# Mutating a minibinder against a Chloroflexota CheW-like protein

Target, a CheW-like domain-containing protein from a Chloroflexota bacterium (possibly one domain of it): MRVIFEDVVVPDVGSLDLSVPATPEIRISAVRARQLVGIYMGNYVGLFLHGQTLDELVVREDRVYWRVPVILSRGRQGRIGIVGAVDVDADTGELMLDDLLIAEIKENARNLTTRQALEPVG

Starting design, a 68-residue helical minibinder: MDELDRLLERLANAKTEEEALEIIREIPRILSGEEFSEEDLEFVYDVFLAAKDAGRDPRKALEEYIMN

Structure prediction before any mutation:
């Protein structure tokens, strides 16, 4: 399992202060985080967008998140590629989404689909 | 009640993802005659969960996803 610290202040020389909650609460499993992302993506962003379980925690501003990659995959065609990632609050299950992230995911999915349709077979 | 409806009823009552994925393994076999990887079965399960969350027919959602 990887743990990533984001938005930390790193001195040129000196002590590195990595703040983690003394008793961090993980109430949402990695599997549940994947499911929550998949439900949202499938219902509101695109039918062929899914979450992938990745055992990767992100520590940011004293909170802990599951980082869930978003996969474009069409049933019979299989996995096409990664189009982004969504952080899920490991305590509450809140999806860290905004309009910019959703727009980037949609554009990445569109670009992968368009590139696939324009490429010659063989 | 056909075999797919029985599987979907069992799936709705599954208590763990491990149990759910075991049930789901049979669904692509019935609908398309295909064997899906473990990752692809996770995606199929999430299609089922999304349909339930939205109040849509899970059978129709799975048929559309797997057969297209």
């Amino acid at each position: 399992m990887r743990v990533i610290f984001e938005d930390v202040v790193v001195p040129d020389v000196g002590s590195l202060d990595l703040s983690v909650p003394a008793t961090p609460e993980i109430r949402i499993s990695a599997v549940r985080a994947r499911q929550l992302v998949g439900i949202y993506m499938g219902n509101y962003v695109g039918l062929f967008l899914h979450g992938q379980t990745l055992d990767e925690l992100v520590v940011r501003e004293d909170r802990v998140y599951w980082r869930v990659p978003v996969i474009l995959s069409r049933g019979r065609q299989g996995r096409i590629g990664i189009v982004g990632a969504v952080d899920v609050d490991a305590d509450t299950g809140e999806l860290m989404l905004d309009d910019l992230l959703i727009a980037e995911i949609k554009e990445n999915a569109r670009n992968l689909t368009t590139r696939q349709a324009l490429e010659p077979v063989g | 009640m056909d075999e797919l409806d029985r599987l979907l009823e069992r799936l709705a009552n599954a208590k763990t993802e491990e149990e759910a994925l075991e049930i789901i393994r049979e669904i692509p076999r019935i609908l398309s005659g295909e064997e899906f990887s473990e990752e692809d079965l996770e995606f199929v399960y999430d299609v089922f969960l999304a349909a339930k969350d939205a109040g849509r027919d899970p059978r129709k959602a799975l048929e559309e996803y797997i057969m297209n």

The site combined a target helix, running through Arg34, Gln35, Ile39 and Asn43, with strands and loops bearing Leu47, Phe48, His50, Ile71 and Ser73 to Arg79. The binder's third helix lay across it, with further contacts from the second and fourth helices.

Nothing here was measured: the structures were predicted, and every binding outcome was inferred from them. Each round mutated the baseline, meaning the best design up to that point, and was compared with it.

## Round 1: D46S/N68S

D46S/N68S scored above the starting design and became the baseline. In the binder's third helix, Asp46 had formed a salt bridge with target Arg34, whereas Ser46 only grazed target Gly38, Ile39 and His50. At the binder's C-terminus, Asn68 had brushed target Arg76, and Ser68 added light contact with Phe48 and Arg74. Binder Glu42 also stopped packing against target Arg34.

The lost contacts do not explain the gain. A small neutral residue may fit position 46 better than a partly buried charge, but neither mutation was tested alone.

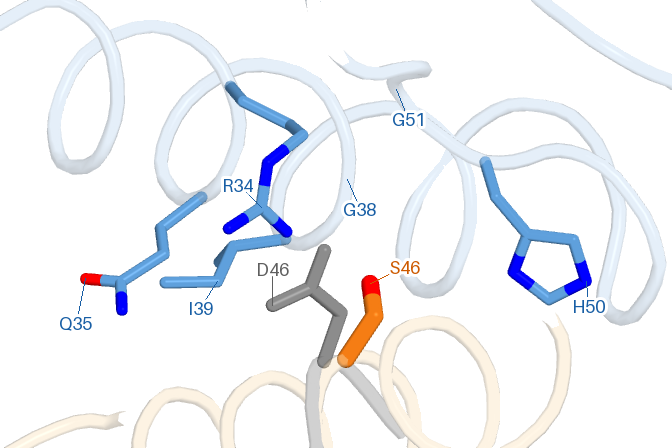
D46S near target Arg34, Gly38, Ile39 and His50, with the old side chain in gray, the new one in orange and target residues in blue. These views use one predicted model apiece and draw its polar contacts as dashes; the description keeps to bonds found in a majority of the models.

## Round 2: L49G

L49G was predicted to weaken binding sharply and was dropped. Leu49, in the binder's third helix, had rested against target Gln35 and Ile39, and with glycine the complex could not be modelled reliably. Glycine removes the hydrophobic side chain and also makes a helix more flexible, so both packing and fold may have suffered.

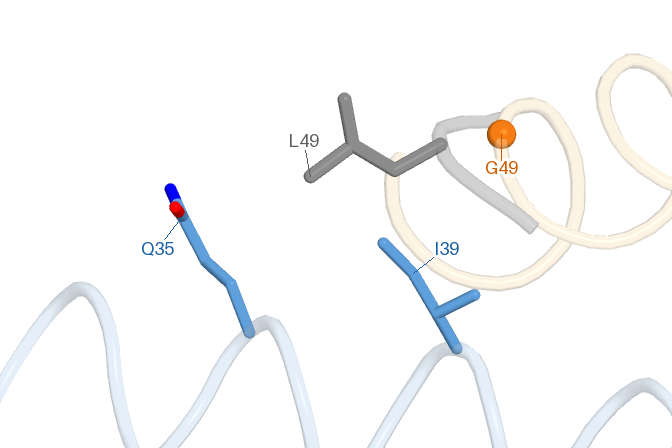
L49G beside target Gln35 and Ile39.

## Round 3: Y45Q/Y65L

Y45Q/Y65L scored far below the baseline and was discarded. Binder Tyr45, in the third helix, had only skimmed target Gln35. Tyr65, in the fourth, had packed against target Leu47, Phe48, His50 and Gly75 while hydrogen bonding to His50 and the Ser73 backbone.

No dependable binding mode emerged. Leucine lacks both the flat ring and the hydroxyl, which makes Y65L the more obvious suspect, though Y45Q may have contributed.

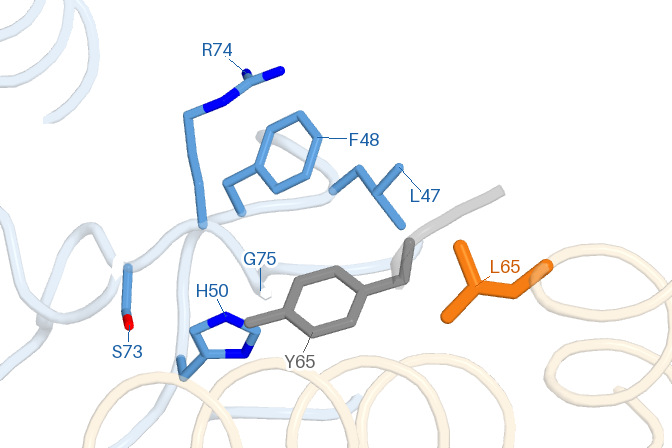
Y65L, laid onto the earlier design's pose, among target Leu47, Phe48, His50, Ser73, Arg74 and Gly75.

## Round 4: E17Y/D53S

E17Y/D53S was predicted to diminish binding greatly, so the baseline stood. Glu17, in the binder's second helix, had made a salt bridge to target Arg34 and a hydrogen bond to Gln35. Tyr17 instead leaned on target Val31 and hydrogen bonded to Arg34.

In the third helix, Ser53 only brushed target Ile39 and Asn43, where Asp53 had packed on Ile39. New packing between binder Ser68 and target Phe48 did not compensate. Losing the charge pair was a plausible cause, although it was not isolated.

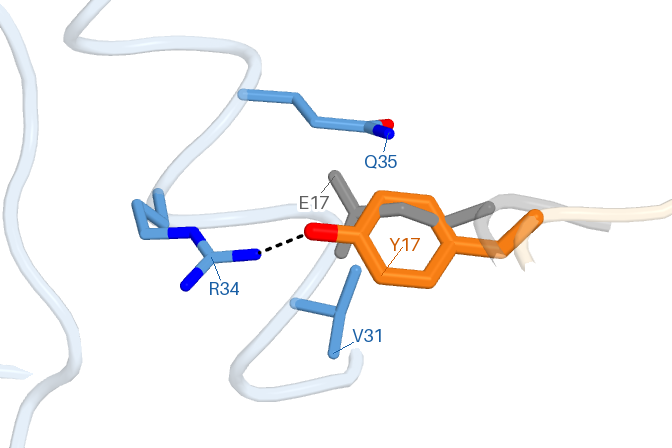
E17Y next to target Val31, Arg34 and Gln35.

## Round 5: E34L/A50M

With E34L/A50M the design scored below the baseline, and neither mutation was kept. Binder loop residue Glu34 had lain against target Arg76, which Leu34 hardly reached. In the third helix, Met50 kept the backbone hydrogen bond to target Asn43 but traded alanine's contact with Ile39 for Gly42, Asn43 and Leu47.

Hydrogen bonds from binder Glu17 to target Gln35 and from binder Arg56 to target Asn43 disappeared. The longer methionine may have nudged the helices apart, or the missing acid near Arg76 may have mattered.

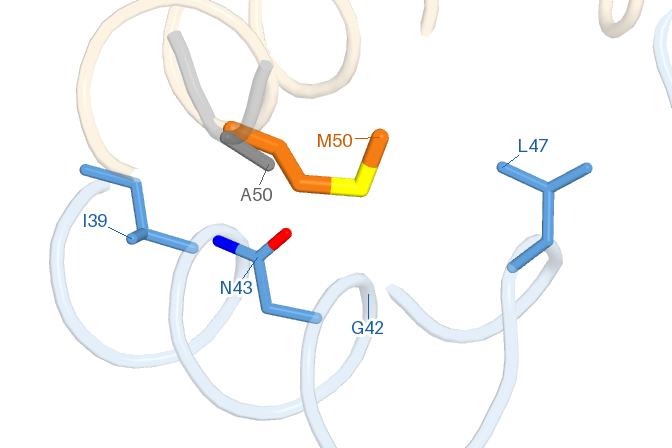
A50M with target Ile39, Gly42, Asn43 and Leu47.

## Round 6: Y65K/S68P

Y65K/S68P fell far below the baseline and was set aside. The prediction gave no trustworthy placement for the binder. Lysine could not reproduce the ring packing of binder Tyr65, and it brought positive charge toward target Arg74 and Arg76. Proline constrained a terminus whose contacts had been light. As in round 3, losing the tyrosine was the likely problem, again with a second mutation present.

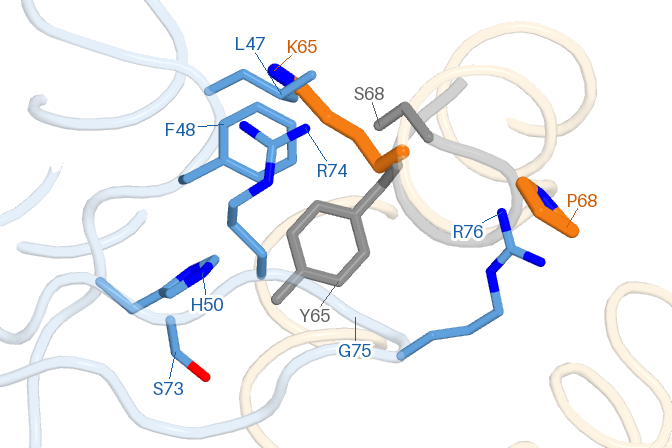
Y65K/S68P, laid onto the earlier design's pose, near target Leu47, Phe48, His50 and Ser73 to Arg76.

## Round 7: E42K

E42K was predicted to weaken binding severely and was not retained. In the baseline, Glu42 of the binder's third helix hydrogen bonded to target Thr53, close to Arg34. The lysine variant had no convincing docked structure. Repulsion between the new positive charge and that arginine would be a reasonable explanation.

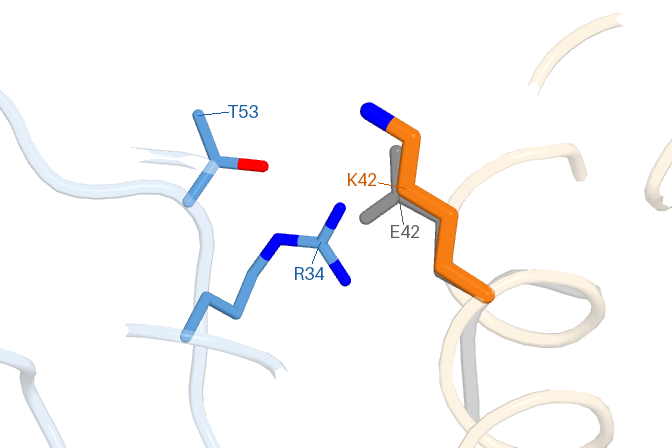
E42K, laid onto the earlier design's pose, beside target Arg34 and Thr53.

## Round 8: E42I

E42I was predicted to boost binding and became the new baseline. Binder Ile42 gave up the hydrogen bond to target Thr53 and packed against Arg34, while binder Tyr65 gained contact with target Arg74.

Arginine has a hydrocarbon stem that a nonpolar neighbour can cover. Together with round 7, this suggested that position 42 did not need an acid, and that it benefited from packing on Arg34 without adding a like charge.

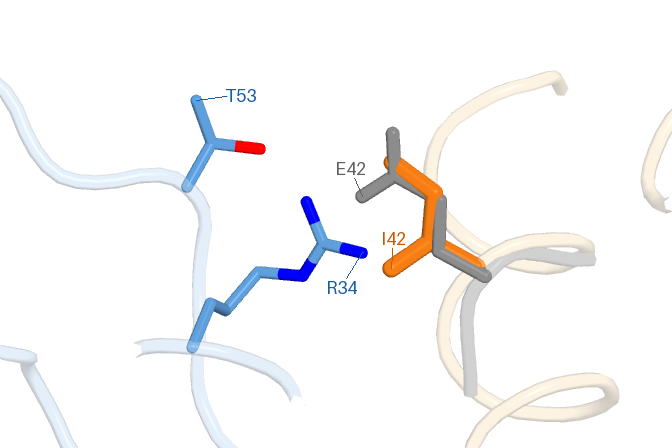
E42I beside target Arg34 and Thr53.

## Round 9: A51P

A51P scored far below the baseline and was dropped. Binder Ala51 had made only glancing contact with target Asn43, yet the variant could not be placed with confidence. Proline lacks the amide hydrogen that a helix needs, so it probably distorted the third helix just beside the contacts made by binder Leu49 and Ala50.

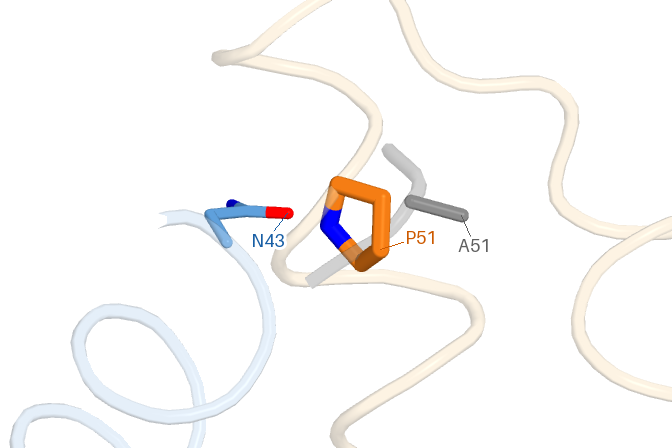
A51P, laid onto the earlier design's pose, near target Asn43.

## Round 10: E17T/E64T

For E17T/E64T, predicted binding diminished steeply, and the baseline was unchanged. The modelled arrangement was unreliable. Threonine is too short and neutral to replace binder Glu17's links to target Arg34 and Gln35, and it may also miss target Leu47, which Glu64 had touched from the fourth helix. Its branched side chain is also a poor helix former. The result echoed round 4 without separating the two positions.

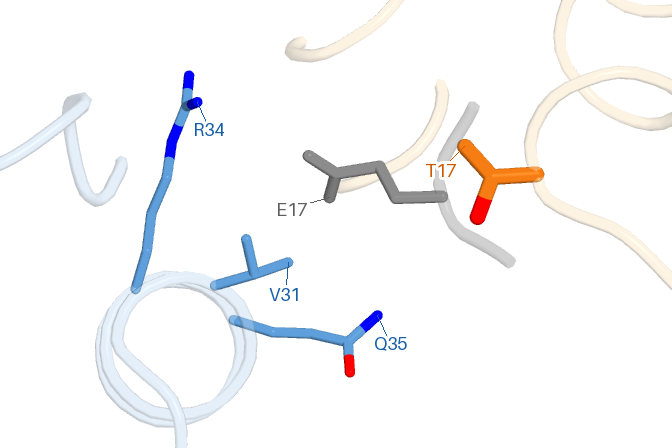
E17T facing target Val31, Arg34 and Gln35.

## Round 11: D40N

D40N scored about level with the baseline and was not adopted. Asp40, early in the binder's third helix, had just reached target Ser73. Asn40 brushed Ser73, Gly78 and Arg79 without forming a firm interaction. The charge at this peripheral position appeared to matter little.

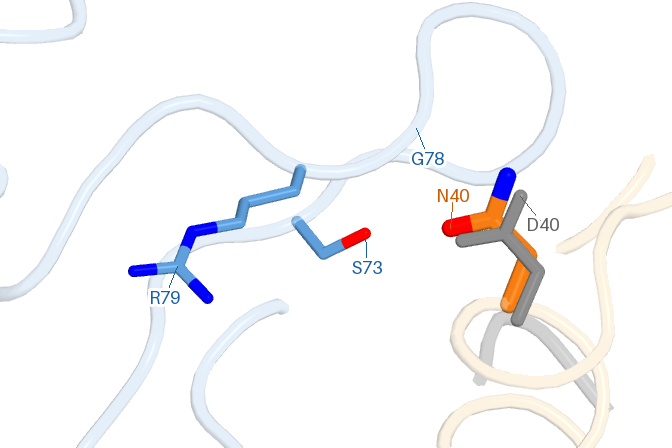
D40N near target Ser73, Gly78 and Arg79.

## Round 12: Y45Q/L49A

Y45Q/L49A was predicted to weaken binding greatly and was discarded. Binder Gln45 only skimmed target Arg34 and Gln35, much as the tyrosine had skimmed Gln35. Binder Ala49 still met target Ile39 but lost leucine's packing on Gln35.

Alanine favors helices, so this hinted that side-chain bulk mattered at position 49. However, Y45Q had also been present in round 3 and could have contributed to both losses.

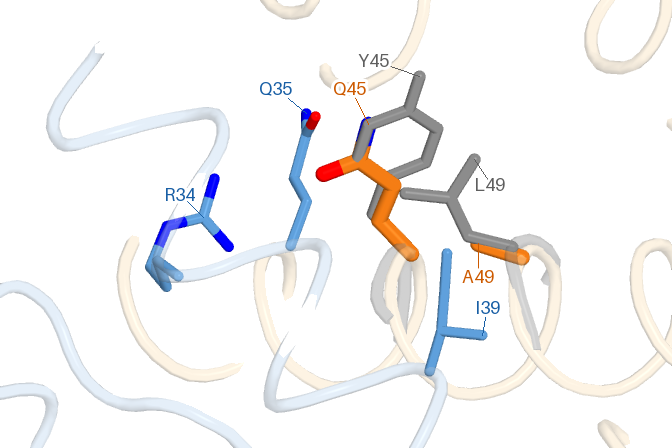
Y45Q/L49A opposite target Arg34, Gln35 and Ile39.

## Round 13: F36W

F36W left predicted binding essentially unchanged, and Phe36 stayed. This binder loop residue had packed on target Gly75. The larger tryptophan also reached Arg76, but binder Tyr65 lost its contact with target Arg74. The position seemed to accept either aromatic ring, with no net reward for extra size.

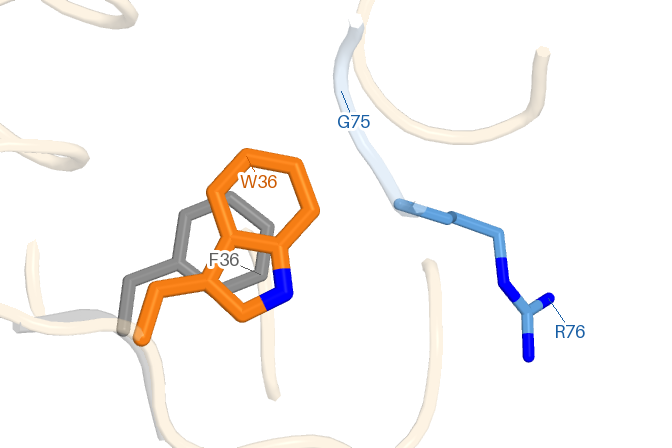
F36W against target Gly75 and Arg76.

## Round 14: L49I/A51T

L49I/A51T scored far below the baseline and was not carried forward. Binder Ile49 still packed on target Gln35 and Ile39, and binder Thr51 grazed target Asn43 as alanine had, so the contacts did not explain the drop. Both new residues branch next to the backbone, and placing them close together may have strained the third helix or subtly altered its fit.

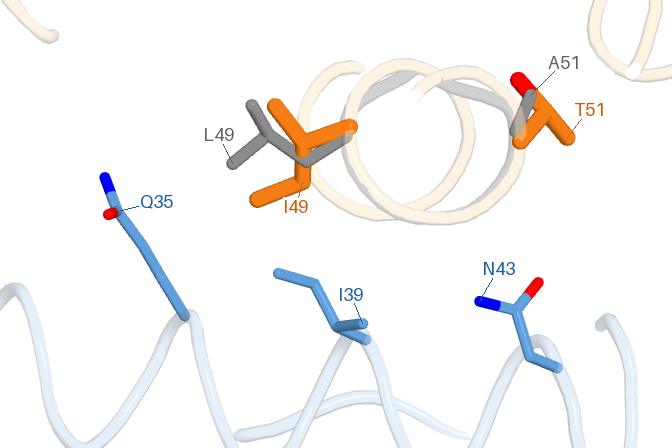
L49I/A51T alongside target Gln35, Ile39 and Asn43.

## Round 15: D53A

D53A made little difference to predicted binding, so the baseline remained. Binder Ala53 only brushed target Ile39 and Asn43, where aspartate had packed on Ile39. Elsewhere, binder Phe36 gained contact with target Arg76, and binder Tyr65 exchanged packing on target Arg74 for a hydrogen bond to the Gly75 backbone.

Asp53 thus looked dispensable. That pointed toward E17Y as the main cause in round 4, although serine and alanine need not behave alike.

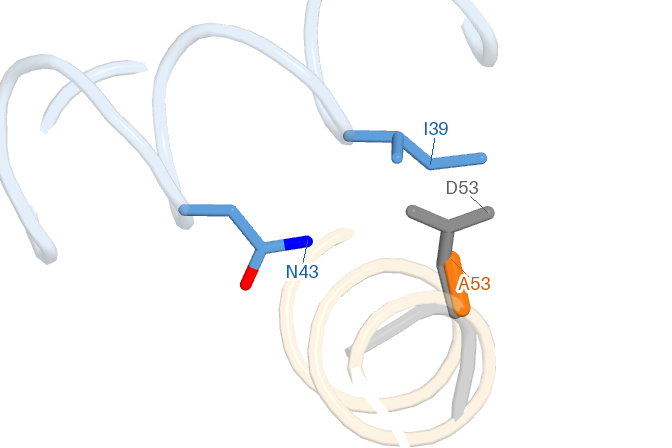
D53A near target Ile39 and Asn43.

## Round 16: S32V/S37P

S32V/S37P was predicted to strengthen binding and became the baseline. In the binder's second helix, Val32 packed against target Arg76, which serine had hardly reached. Loop position 37 had no consistent target contact before or after.

Binder Phe36, Phe43 and Tyr65 gained packing on target Arg76, Gln52 and Leu47, respectively, while binder Glu39 lost its hydrogen bond to target Gln52. Valine may have helped cover the arginine's stem, and proline may have stiffened the loop, but their effects were not separated.

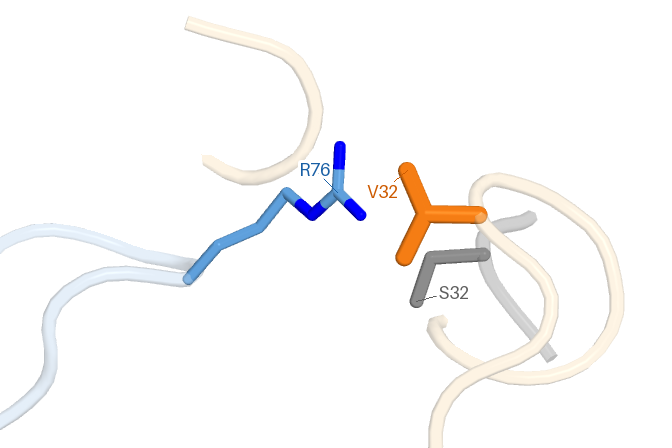
S32V next to target Arg76.

## Round 17: F43L/E64M

F43L/E64M scored below the baseline and was dropped. Phe43, in the binder's third helix, had spanned target His50, Gln52, Ile71, Ser73 and Arg79, and leucine no longer packed on Gln52 or Ser73. Binder Met64 lay against target Leu47, as glutamate had.

Binder Tyr65 gained a hydrogen bond to target Ser73 but lost the one to His50, along with its packing on Leu47. Poorer coverage of the strands by leucine was a plausible cause, though E64M could not be excluded.

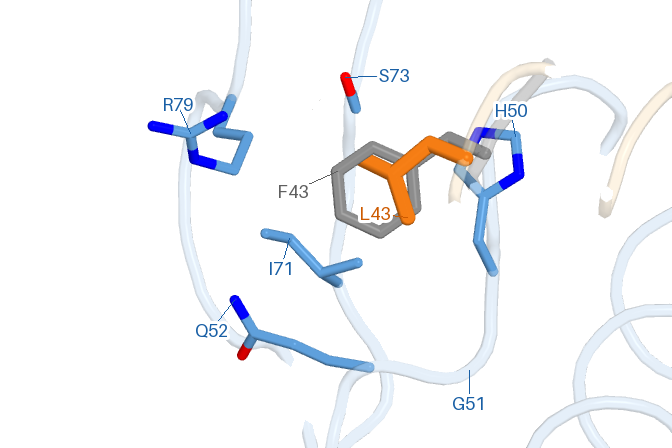
F43L among target His50, Gly51, Gln52, Ile71, Ser73 and Arg79.

## The final design

The best design came from round 16 and carried S32V/S37P/E42I/D46S/N68S. It scored far above the starting design, and its interface was predicted with confidence.

Final sequence: MDELDRLLERLANAKTEEEALEIIREIPRILVGEEFPEEDLIFVYSVFLAAKDAGRDPRKALEEYIMS

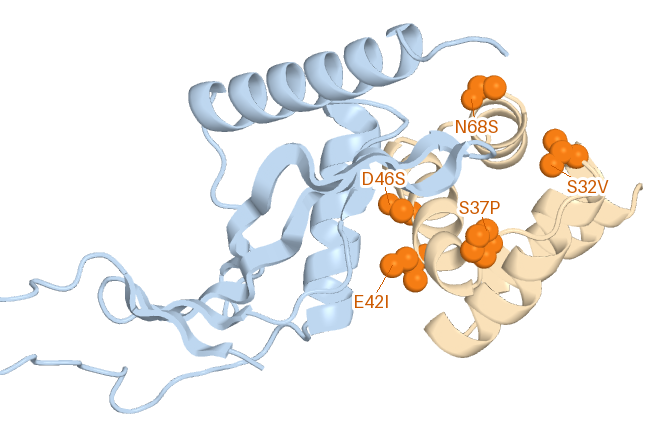
The whole final complex, with the target in pale blue, the binder in pale orange and side chains that differ from the start as orange spheres.

## What this target wants from a binder

Along the target helix, the predictions favored binder Leu49 against Gln35 and Ile39, a small Ala50 with its backbone bonded to Asn43, and an acid at binder position 17 to pair with Arg34. Over the target's strands and loops, they favored binder Phe43 and Tyr65, the latter supplying both a ring and hydrogen bonds. Of these positions, only 49 was mutated alone, so the other preferences were less certain.

The predictions also favored nonpolar cover for the target's arginines, most clearly binder Ile42 on Arg34. Binder Val32 and Phe36 played a similar part at target Arg76, with binder Glu34 providing a salt bridge. Serines at binder positions 46 and 68 helped as a pair, while positions 36, 40 and 53 tolerated the single changes tried.

They disfavored positive charge beside target Arg34, glycine or proline in the middle of the binder's third helix, and the combination of isoleucine at 49 with threonine at 51.